# Nanobody variants against a DUF4279 domain-containing protein

The target was a DUF4279 domain-containing protein from the Terrabacteria group.

Target sequence: MSYEIDICCHVSGNDFSPNKAEKLIELKFENKIEVGDLILIGKFKDTLSIIGSASLSPFSNQDKFSDDYLINFIELLSENIDILKSCGVQNFDLSLGIFYKDQCNFSFSSQIIKLLNQTGLTLNISCFQIEN

Starting nanobody, numbered sequentially along the chain: QVQLVESGGGLVQAGGSLRLSCAASGSTYTIRDVGWYRQAPGKQRELVATIFSNGGTNYADSVKGRFTISRDNAKNTVYLQMNSLKPEDTAVYYCRHTLYFLLEWLFYWGQGTQVTVSS

Predicted starting complex, target first:
């Protein structure tokens, strides 16, 4: 087993308002940014946002990362892609954070690859070595 | 700007207990993974315990069964309960928070809190 994997999806668009969209859908957004908001952290700190954006996380309380965990999250995103687009979302970025000690080994089943192709989600992978 | 404040350190007798806290201030962003690290004089910093966004935990062998990491997401606060303390647990303890924001995985460190265990 490789180390820990975390997953999150970033959604964004020029005309996207996460606060408005949250009222119309069942999804709960995290880290919401409205157009015109001051960015307080990260690469764009101290600038005013020209896009709306937010993050989506999979279901809480899973013990560890698994193929089913990722499949369930991709399916949730897939079920909501059209309504999110109607709310102004233009970009869907599925992100994996991989936290490893010595060697970073992971694989995607053919089922996961097929789902990514069918949904058109962009997959981002970031690897971070945890020191001991 | 995100600022992490550790608290709960101090001087304790061997066999005693302390609870460390790490609170994030100046930010409402969701904290994902949190790690506690320690650095004893003349040694490299080492990972002590991690609590992941999915609720999973991991511990260094030297603290398993004695230390417990937990989190209160409503308060954006993480705790390290340290029981059965030994002189070799003496170190500065640091917390590190992980955030995911605007396609970036960001890491923030506290300034540390001293734990001293007397024999």
């Amino acid at each position: 087993m490789s180390y820990e994997i975390d997953i999150c999806c970033h959604v964004s668009g020029n005309d996207f308002s996460p606060n408005k969209a949250e009222k119309l859908i069942e999804l709960k957004f995290e880290n919401k940014i409205e157009v015109g908001d001051l960015i307080l952290i990260g690469k764009f700190k101290d600038t005013l946002s020209i896009i709306g954006s937010a993050s989506l996380s999979p279901f809480s309380n899973q013990d560890k990362f698994s193929d089913d965990y990722l499949i369930n999250f991709i399916e949730l995103l897939s079920e909501n892609i059209d309504i999110l687009k109607s709310c102004g979302v233009q970009n869907f970025d599925l992100s994996l954070g991989i936290f490893y000690k010595d060697q970073c080994n992971f694989s995607f089943s053919s089922q996961i690859i097929k789902l990514l192709n069918q949904t058109g989600l962009t997959l981002n992978i970031s690897c971070f070595q945890i020191e001991n | 700007q995100v600022q992490l404040v550790e608290s709960g350190g101090g001087l304790v007798q061997a066999g005693g207990s302390l609870r460390l806290s790490c609170a994030a201030s100046g930010s409402t962003y969701t904290i994902r993974d949190v790690g506690w690290y320690r650095q004893a004089p003349g040694k490299q910093r080492e990972l002590v315990a991690t609590i992941f966004s999915n609720g999973g935990t991991n511990y260094a062998d030297s603290v398993k069964g004695r230390f417990t990491i937990s989190r209160d997401n409503a308060k954006n606060t993480v705790y390290l309960q340290m029981n059965s303390l030994k002189p070799e647990d003496t170190a500065v303890y640091y917390c590190r928070h992980t955030l995911y924001f605007l396609l970036e995985w960001l890491f923030y460190w506290g300034q540390g809190t001293q734990v001293t265990v007397s024999s």

All structures and outcomes here were computed rather than measured, and real binding may differ.

## 1. Phe101→Tyr, Leu102→Glu, Leu106→Phe and Phe107→His

These CDR3 replacements were modeled together, and they appeared to impair binding relative to the parent, here the starting nanobody. Tyr101 and Phe106 kept their predecessors' partners. Glu102 left target Ile39 for Ile33 and a hydrogen bond to target Ser53, while His107 lost the packing against target Phe99 and Phe128. The lost hydrophobic contacts may have outweighed the gains, though no replacement could be blamed individually. The parent was kept.

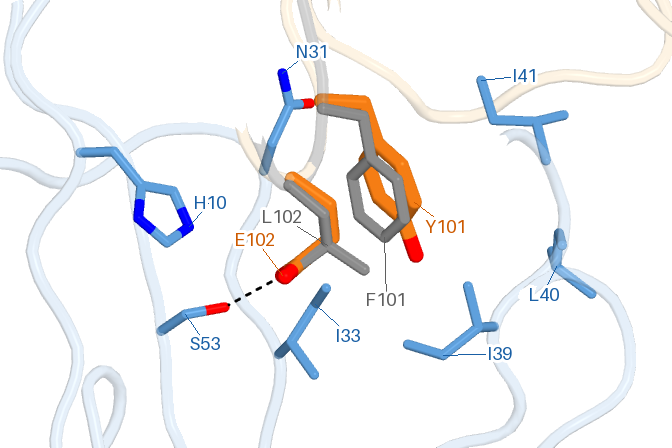
Phe101→Tyr and Leu102→Glu, with old side chains in gray, new ones in orange and target residues, including Ile33, Ile39, Ile41 and Ser53, in blue. Dashes in these pictures mark polar contacts in a single prediction; only those that persist from model to model count as bonds in the text.

## 2. Tyr29→Val and Asn58→Asp

With Tyr29→Val in CDR1 and Asn58→Asp in CDR2, predicted binding stayed about level. The smaller Val29 still lay against target Ile41 but no longer reached Asn31. Binder position 58 went from grazing target Lys101 to resting on Met1, and binder Thr30 gained a hydrogen bond to target Asn31. These gains and losses may have canceled. Neither replacement was carried forward.

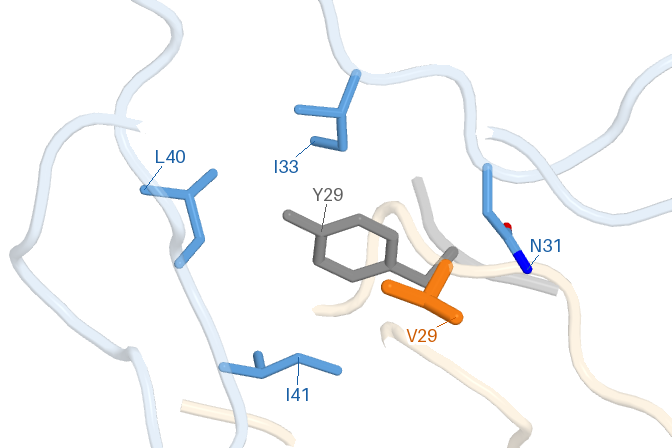
Tyr29→Val beside target Asn31, Ile33, Leu40 and Ile41.

## 3. Phe101→Ile

The Phe101→Ile variant was expected to bind about as well as the parent. Isoleucine kept this CDR3 position against target Asn31, Ile33 and Ile41, giving up only Ile39. A branched aliphatic side chain therefore seemed an adequate substitute for the ring on this largely hydrophobic patch. The parent remained unchanged.

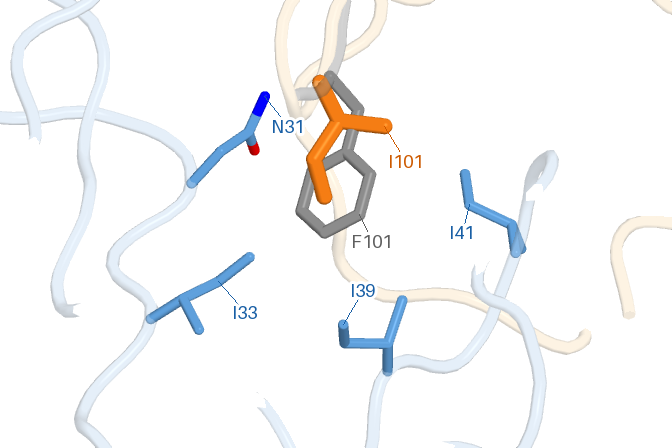
Phe101→Ile among target Asn31, Ile33, Ile39 and Ile41.

## 4. Leu103→Ala

Leu103→Ala, when placed in the parent's CDR3, left predicted binding about where it was. Alanine still touched target His10 and Asp93, suggesting that leucine's extra bulk contributed little there. Hydrogen bonds from binder Ser53 to target Asp6 and from binder Tyr100 to target Ser95 disappeared without an evident net cost. Leucine was retained.

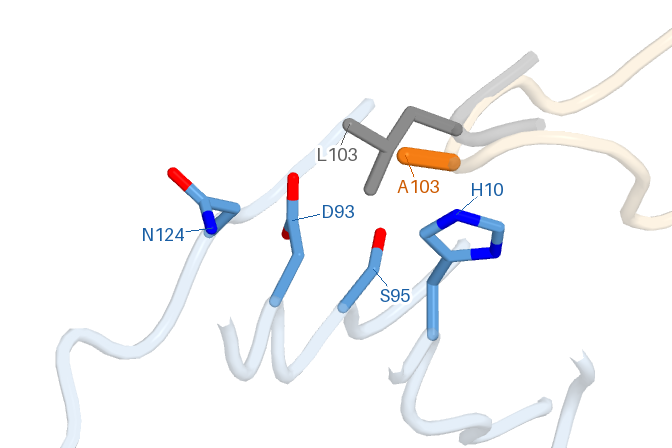
Leu103→Ala near target His10, Asp93, Ser95 and Asn124.

## 5. Gly56→Tyr and Tyr100→Asn

Gly56→Tyr with Tyr100→Asn was predicted to be an improvement. In CDR2, Gly56 had made no lasting contact, whereas tyrosine lay against the target loop of Gln62, Asp63 and Lys64. In CDR3, Asn100 packed less widely than tyrosine but preserved the contact with target Cys8 and the hydrogen bonds to Asn31 and Ser95. The newly covered loop offered a plausible explanation, although the replacements were not tested separately. This variant became the parent.

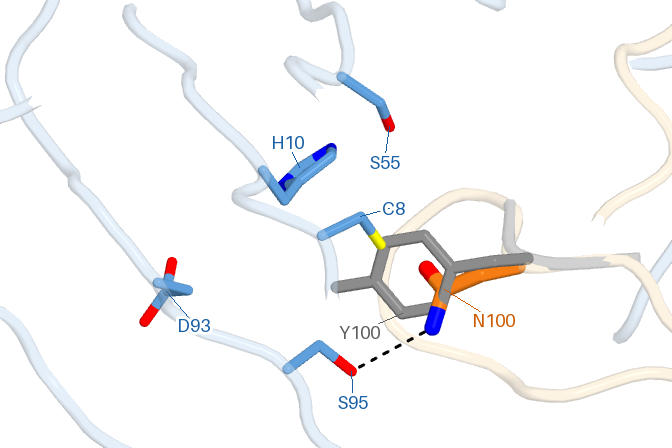
Tyr100→Asn with target Cys8, His10, Ser55 and Ser95.

## 6. Phe52→Leu, Leu99→Phe, Phe101→Ile and Leu103→Met

In the modeled complex, this combination was an affinity-enhancing change. Leu52 in CDR2 stayed against target Glu4. In CDR3, binder Phe99 settled onto target Ile41, which leucine had only brushed, while Ile101 kept target Asn31 and Ile41 but lost Ile33 and Ile39. Met103 reached beyond target His10 and Asp93 to Ser95 and Asn124.

Fuller packing around target Ile41 and methionine's longer reach may both have helped. Phe101→Ile had been neutral alone in the earlier parent, so the gain probably needed at least one of the others. All four were carried forward.

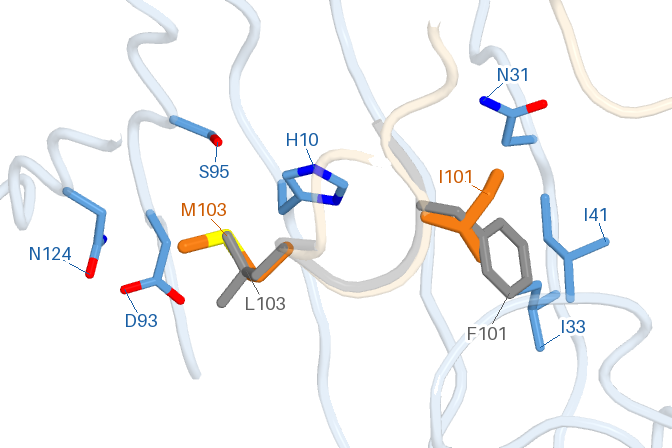
Phe101→Ile and Leu103→Met with target His10, Asn31, Ile41, Asp93, Ser95 and Asn124.

## 7. Asn100→Thr and Ile101→Phe

The model here carried Asn100→Thr and Ile101→Phe, which appeared to weaken binding. Thr100 kept a hydrogen bond to target His10 and gained a backbone bond to Asn31, but lost the Ser95 bond and Cys8 contact. Phe101 traded target Asn31 for Ile33 and Ile39. Because phenylalanine and isoleucine had earlier been interchangeable at 101, the likelier cause was that threonine's short, branched side chain could not reach target Ser95. Both replacements were dropped.

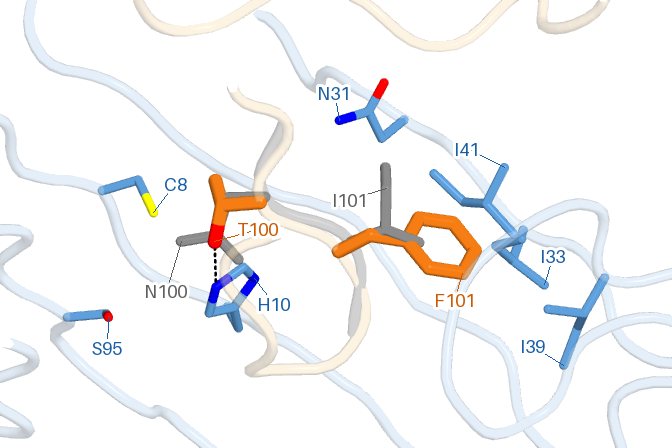
Asn100→Thr and Ile101→Phe near target Cys8, His10, Asn31, Ile39 and Ser95.

## 8. Glu104→Asp

With Glu104→Asp in CDR3, computed binding held roughly steady. The shorter acid preserved the hydrogen bond to the backbone of target Lys43 but no longer leaned on Gly42 and Lys43, so that packing seemed dispensable. The parent kept glutamate.

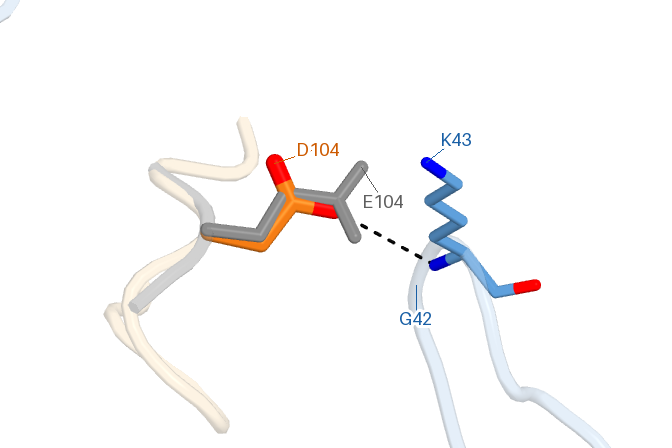
Glu104→Asp beside target Gly42 and Lys43.

## 9. Asp33→Arg

The Asp33→Arg variant was predicted to bind more tightly than the parent. In CDR1, Asp33 had held a negative charge close to target Asp6. Arginine instead formed a salt bridge with target Glu4 and lay against target Phe99. As the only replacement, it accounted for the gain, probably by turning repulsion into attraction along this acidic strand. The variant became the new parent.

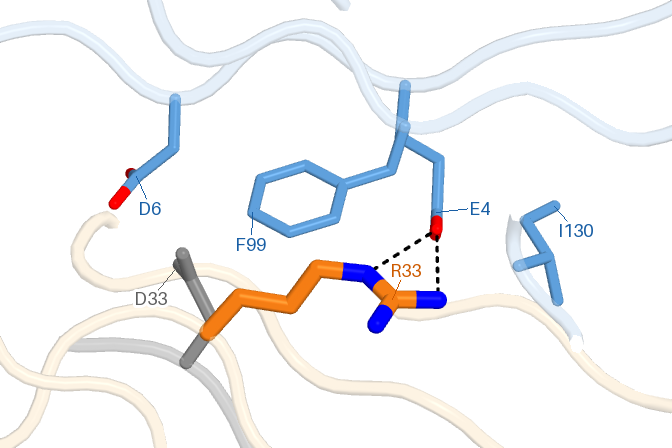
Asp33→Arg with target Glu4, Asp6 and Phe99.

## 10. Gly26→Ser, Arg33→Asn, Leu52→Pro and Leu106→Tyr

These replacements, when placed in the parent, shifted predicted binding sharply for the worse. Asn33 touched target Asp6 but lost arginine's salt bridge to Glu4. Target Glu4 also lost its packing with binder position 52 and its hydrogen bond from binder Thr50. Ser26 made no stable contact where glycine had skimmed target Leu40, and Tyr106 exchanged target Ile41 for a hydrogen bond to the Lys43 backbone.

Disruption around target Glu4 was a plausible cause, despite a new salt bridge to it from binder Arg96, and proline may also have strained CDR2. The parent was kept.

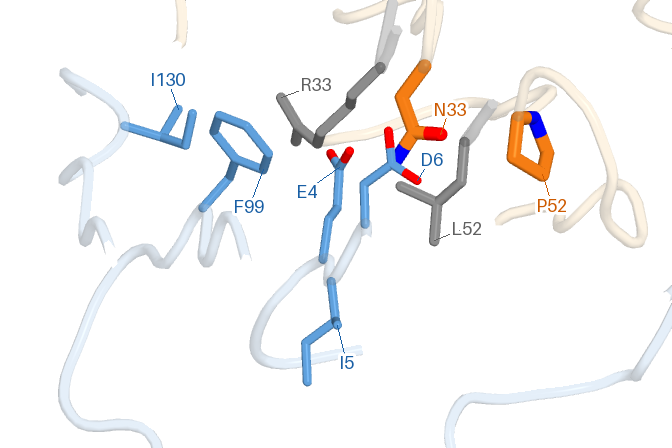
Arg33→Asn and Leu52→Pro near target Glu4, Ile5, Asp6 and Phe99.

## 11. Met103→Gln

Met103→Gln was likely a wash, according to the prediction. Glutamine stayed against target His10 and Asp93 and added a hydrogen bond to Asp93, but lost Asn124. The new bond may only have repaid the lost packing and the cost of taking an amide out of water. Methionine stayed.

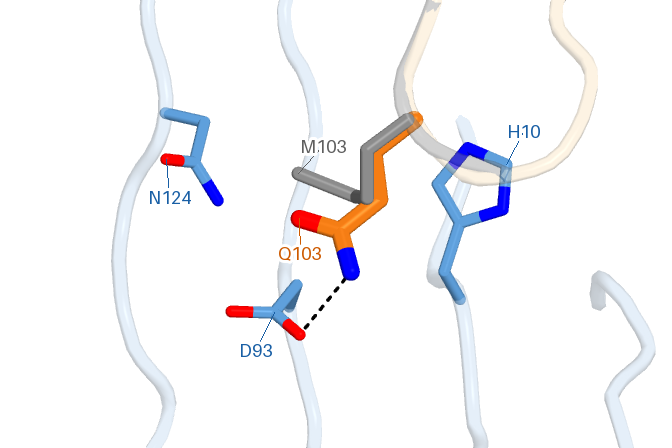
Met103→Gln beside target His10, Asp93 and Asn124.

## 12. Ser27→Ala

For the nanobody in the computed complex, Ser27→Ala was an essentially affinity-neutral change. Both side chains only grazed target Leu40 and Ile41, which suggested that this CDR1 hydroxyl did little at the interface. The replacement was not adopted.

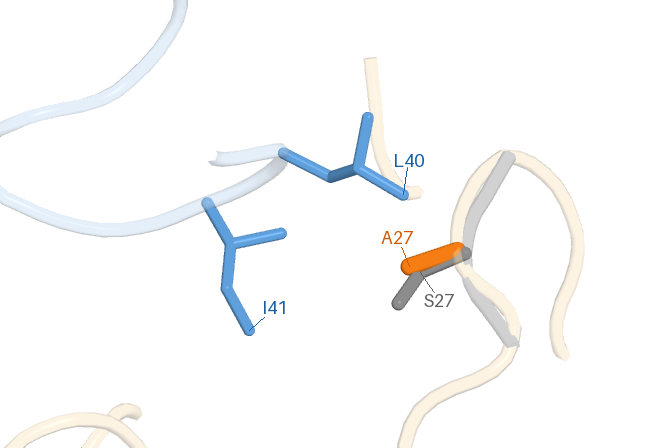
Ser27→Ala near target Leu40 and Ile41.

## 13. Tyr56→Gly, Asn100→Tyr, Ile101→Phe and Met103→Leu

This return to four starting residues was modeled next, and it appeared to impair binding. Gly56 gave up most contact with the target's Gln62–Lys64 loop, and nearby binder Asn54 lost part of its hydrogen bonding there. Leu103 no longer reached target Asn124. Tyr100 and Phe101 regained broader packing, although position 100 lost its hydrogen bond to target His10. The result was consistent with a useful role for the CDR2 contacts, without isolating it. The parent was retained.

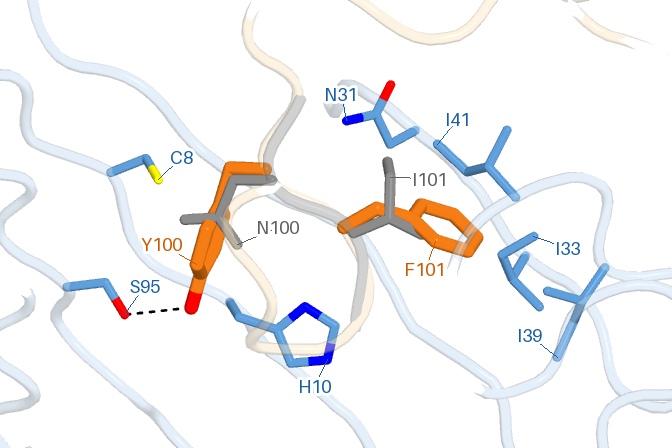
Asn100→Tyr and Ile101→Phe with target Cys8, His10, Ile33, Ile39 and Ser95.

## 14. Gly55→Met

With Gly55→Met in CDR2, expected binding stayed about level. Methionine rested on target Gln62, which glycine had scarcely reached. The contacts did not explain why this extra packing brought no benefit. Glycine was kept.

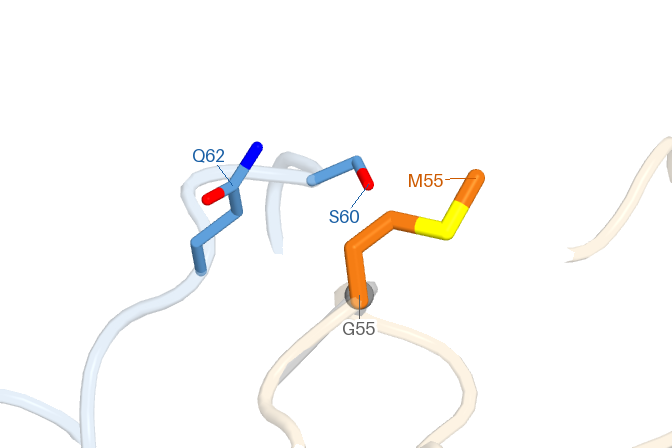
Gly55→Met beside target Ser60 and Gln62.

## 15. Tyr29→Arg and Thr50→Glu

The variant with Tyr29→Arg and Thr50→Glu was expected to bind far less tightly than the parent. Tyr29 had covered target Asn31, Ile33, Leu40 and Ile41 and hydrogen-bonded to the Leu40 backbone, whereas arginine only bonded to the backbone of target Lys32. In CDR2, Glu50 lost threonine's hydrogen bond to target Glu4, and the salt bridge from binder Arg33 moved from target Glu4 to Asp6. A charge probably suited the hydrophobic patch poorly, and an acid may have been unwelcome near target Glu4. Neither replacement was kept.

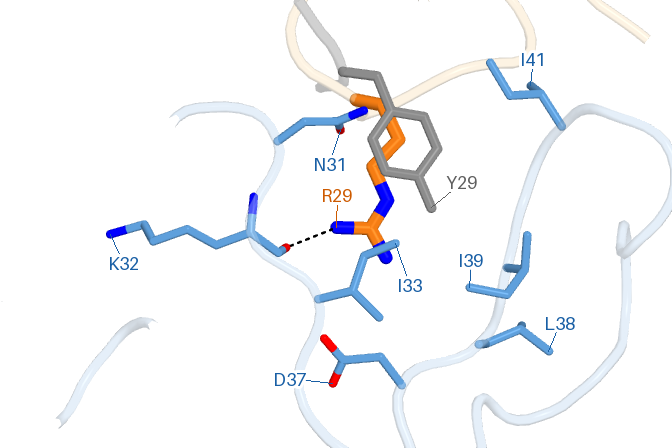
Tyr29→Arg near target Asn31, Lys32, Ile33 and Ile41.

## 16. Tyr29→Asp, Arg32→Leu, Arg33→Gln and Phe107→Gln

Placed in the parent, these replacements caused a large unfavorable shift in predicted binding. In CDR1, Leu32 still touched target Asp6 but lacked arginine's salt bridges to Asp6 and Glu30 and its hydrogen bonds to Ile7 and Ser57. Gln33 lost the salt bridge to target Glu4. Asp29 retained only target Asn31, and Gln107 kept target Phe128 but not Phe99. Losing charge pairing and hydrophobic cover together probably explained the size of the drop, though their shares were unresolved. The variant was discarded.

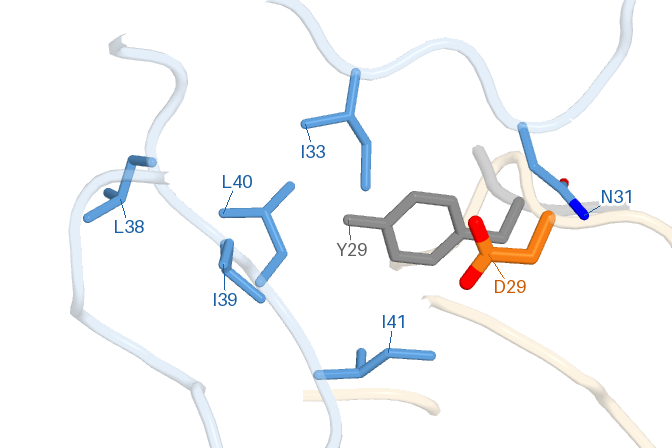
Tyr29→Asp near target Asn31, Ile33, Leu40 and Ile41.

## The final design and what the target wanted

The best design was variant 9, predicted to bind far better than the starting nanobody. It carried Asp33→Arg, Phe52→Leu, Gly56→Tyr, Leu99→Phe, Tyr100→Asn, Phe101→Ile and Leu103→Met.

Final sequence: QVQLVESGGGLVQAGGSLRLSCAASGSTYTIRRVGWYRQAPGKQRELVATILSNGYTNYADSVKGRFTISRDNAKNTVYLQMNSLKPEDTAVYYCRHTFNILMEWLFYWGQGTQVTVSS

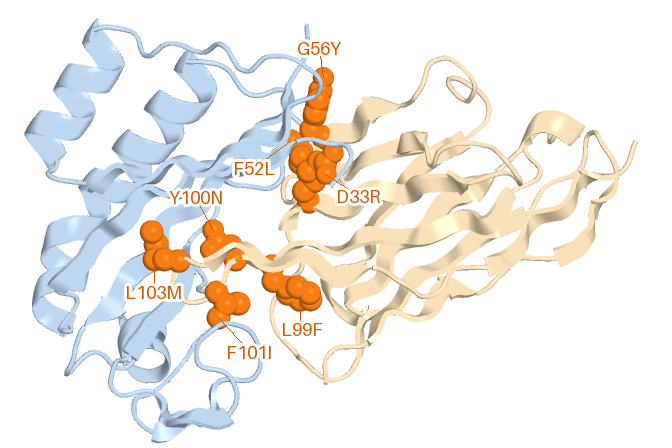
The final complex, with the target in pale blue, the binder in pale orange and side chains that differ from the start as orange spheres.

The predictions favored arginines at binder positions 32 and 33, facing target Glu4, Asp6 and Glu30, supported by hydrogen bonds from binder Thr50 and Ser53. Arg33 had the clearest evidence, being the only gain from a single replacement. They also favored tyrosine at binder position 56, against the target's Gln62–Lys64 loop, together with asparagine at 100, bonded to target His10 and Ser95.

Elsewhere the favored designs were largely hydrophobic. Binder Tyr29, Phe99, Ile101, Leu102 and Leu106 covered the patch around target Ile33, Ile39 and Ile41, while binder Trp105, which was never varied, and Phe107 covered target Phe99 and Phe128. Binder positions 27, 55, 101, 103 and 104 tolerated the single replacements tried.

The predictions disfavored variants that removed the CDR1 arginines, put a charge at binder position 29 or 102, or introduced an acid at 50, proline at 52, threonine at 100 or a polar side chain at 107. Each of these cautions rested on combined replacements, but together they pointed to positive charge opposite the target's acids and nonpolar side chains over its hydrophobic patches.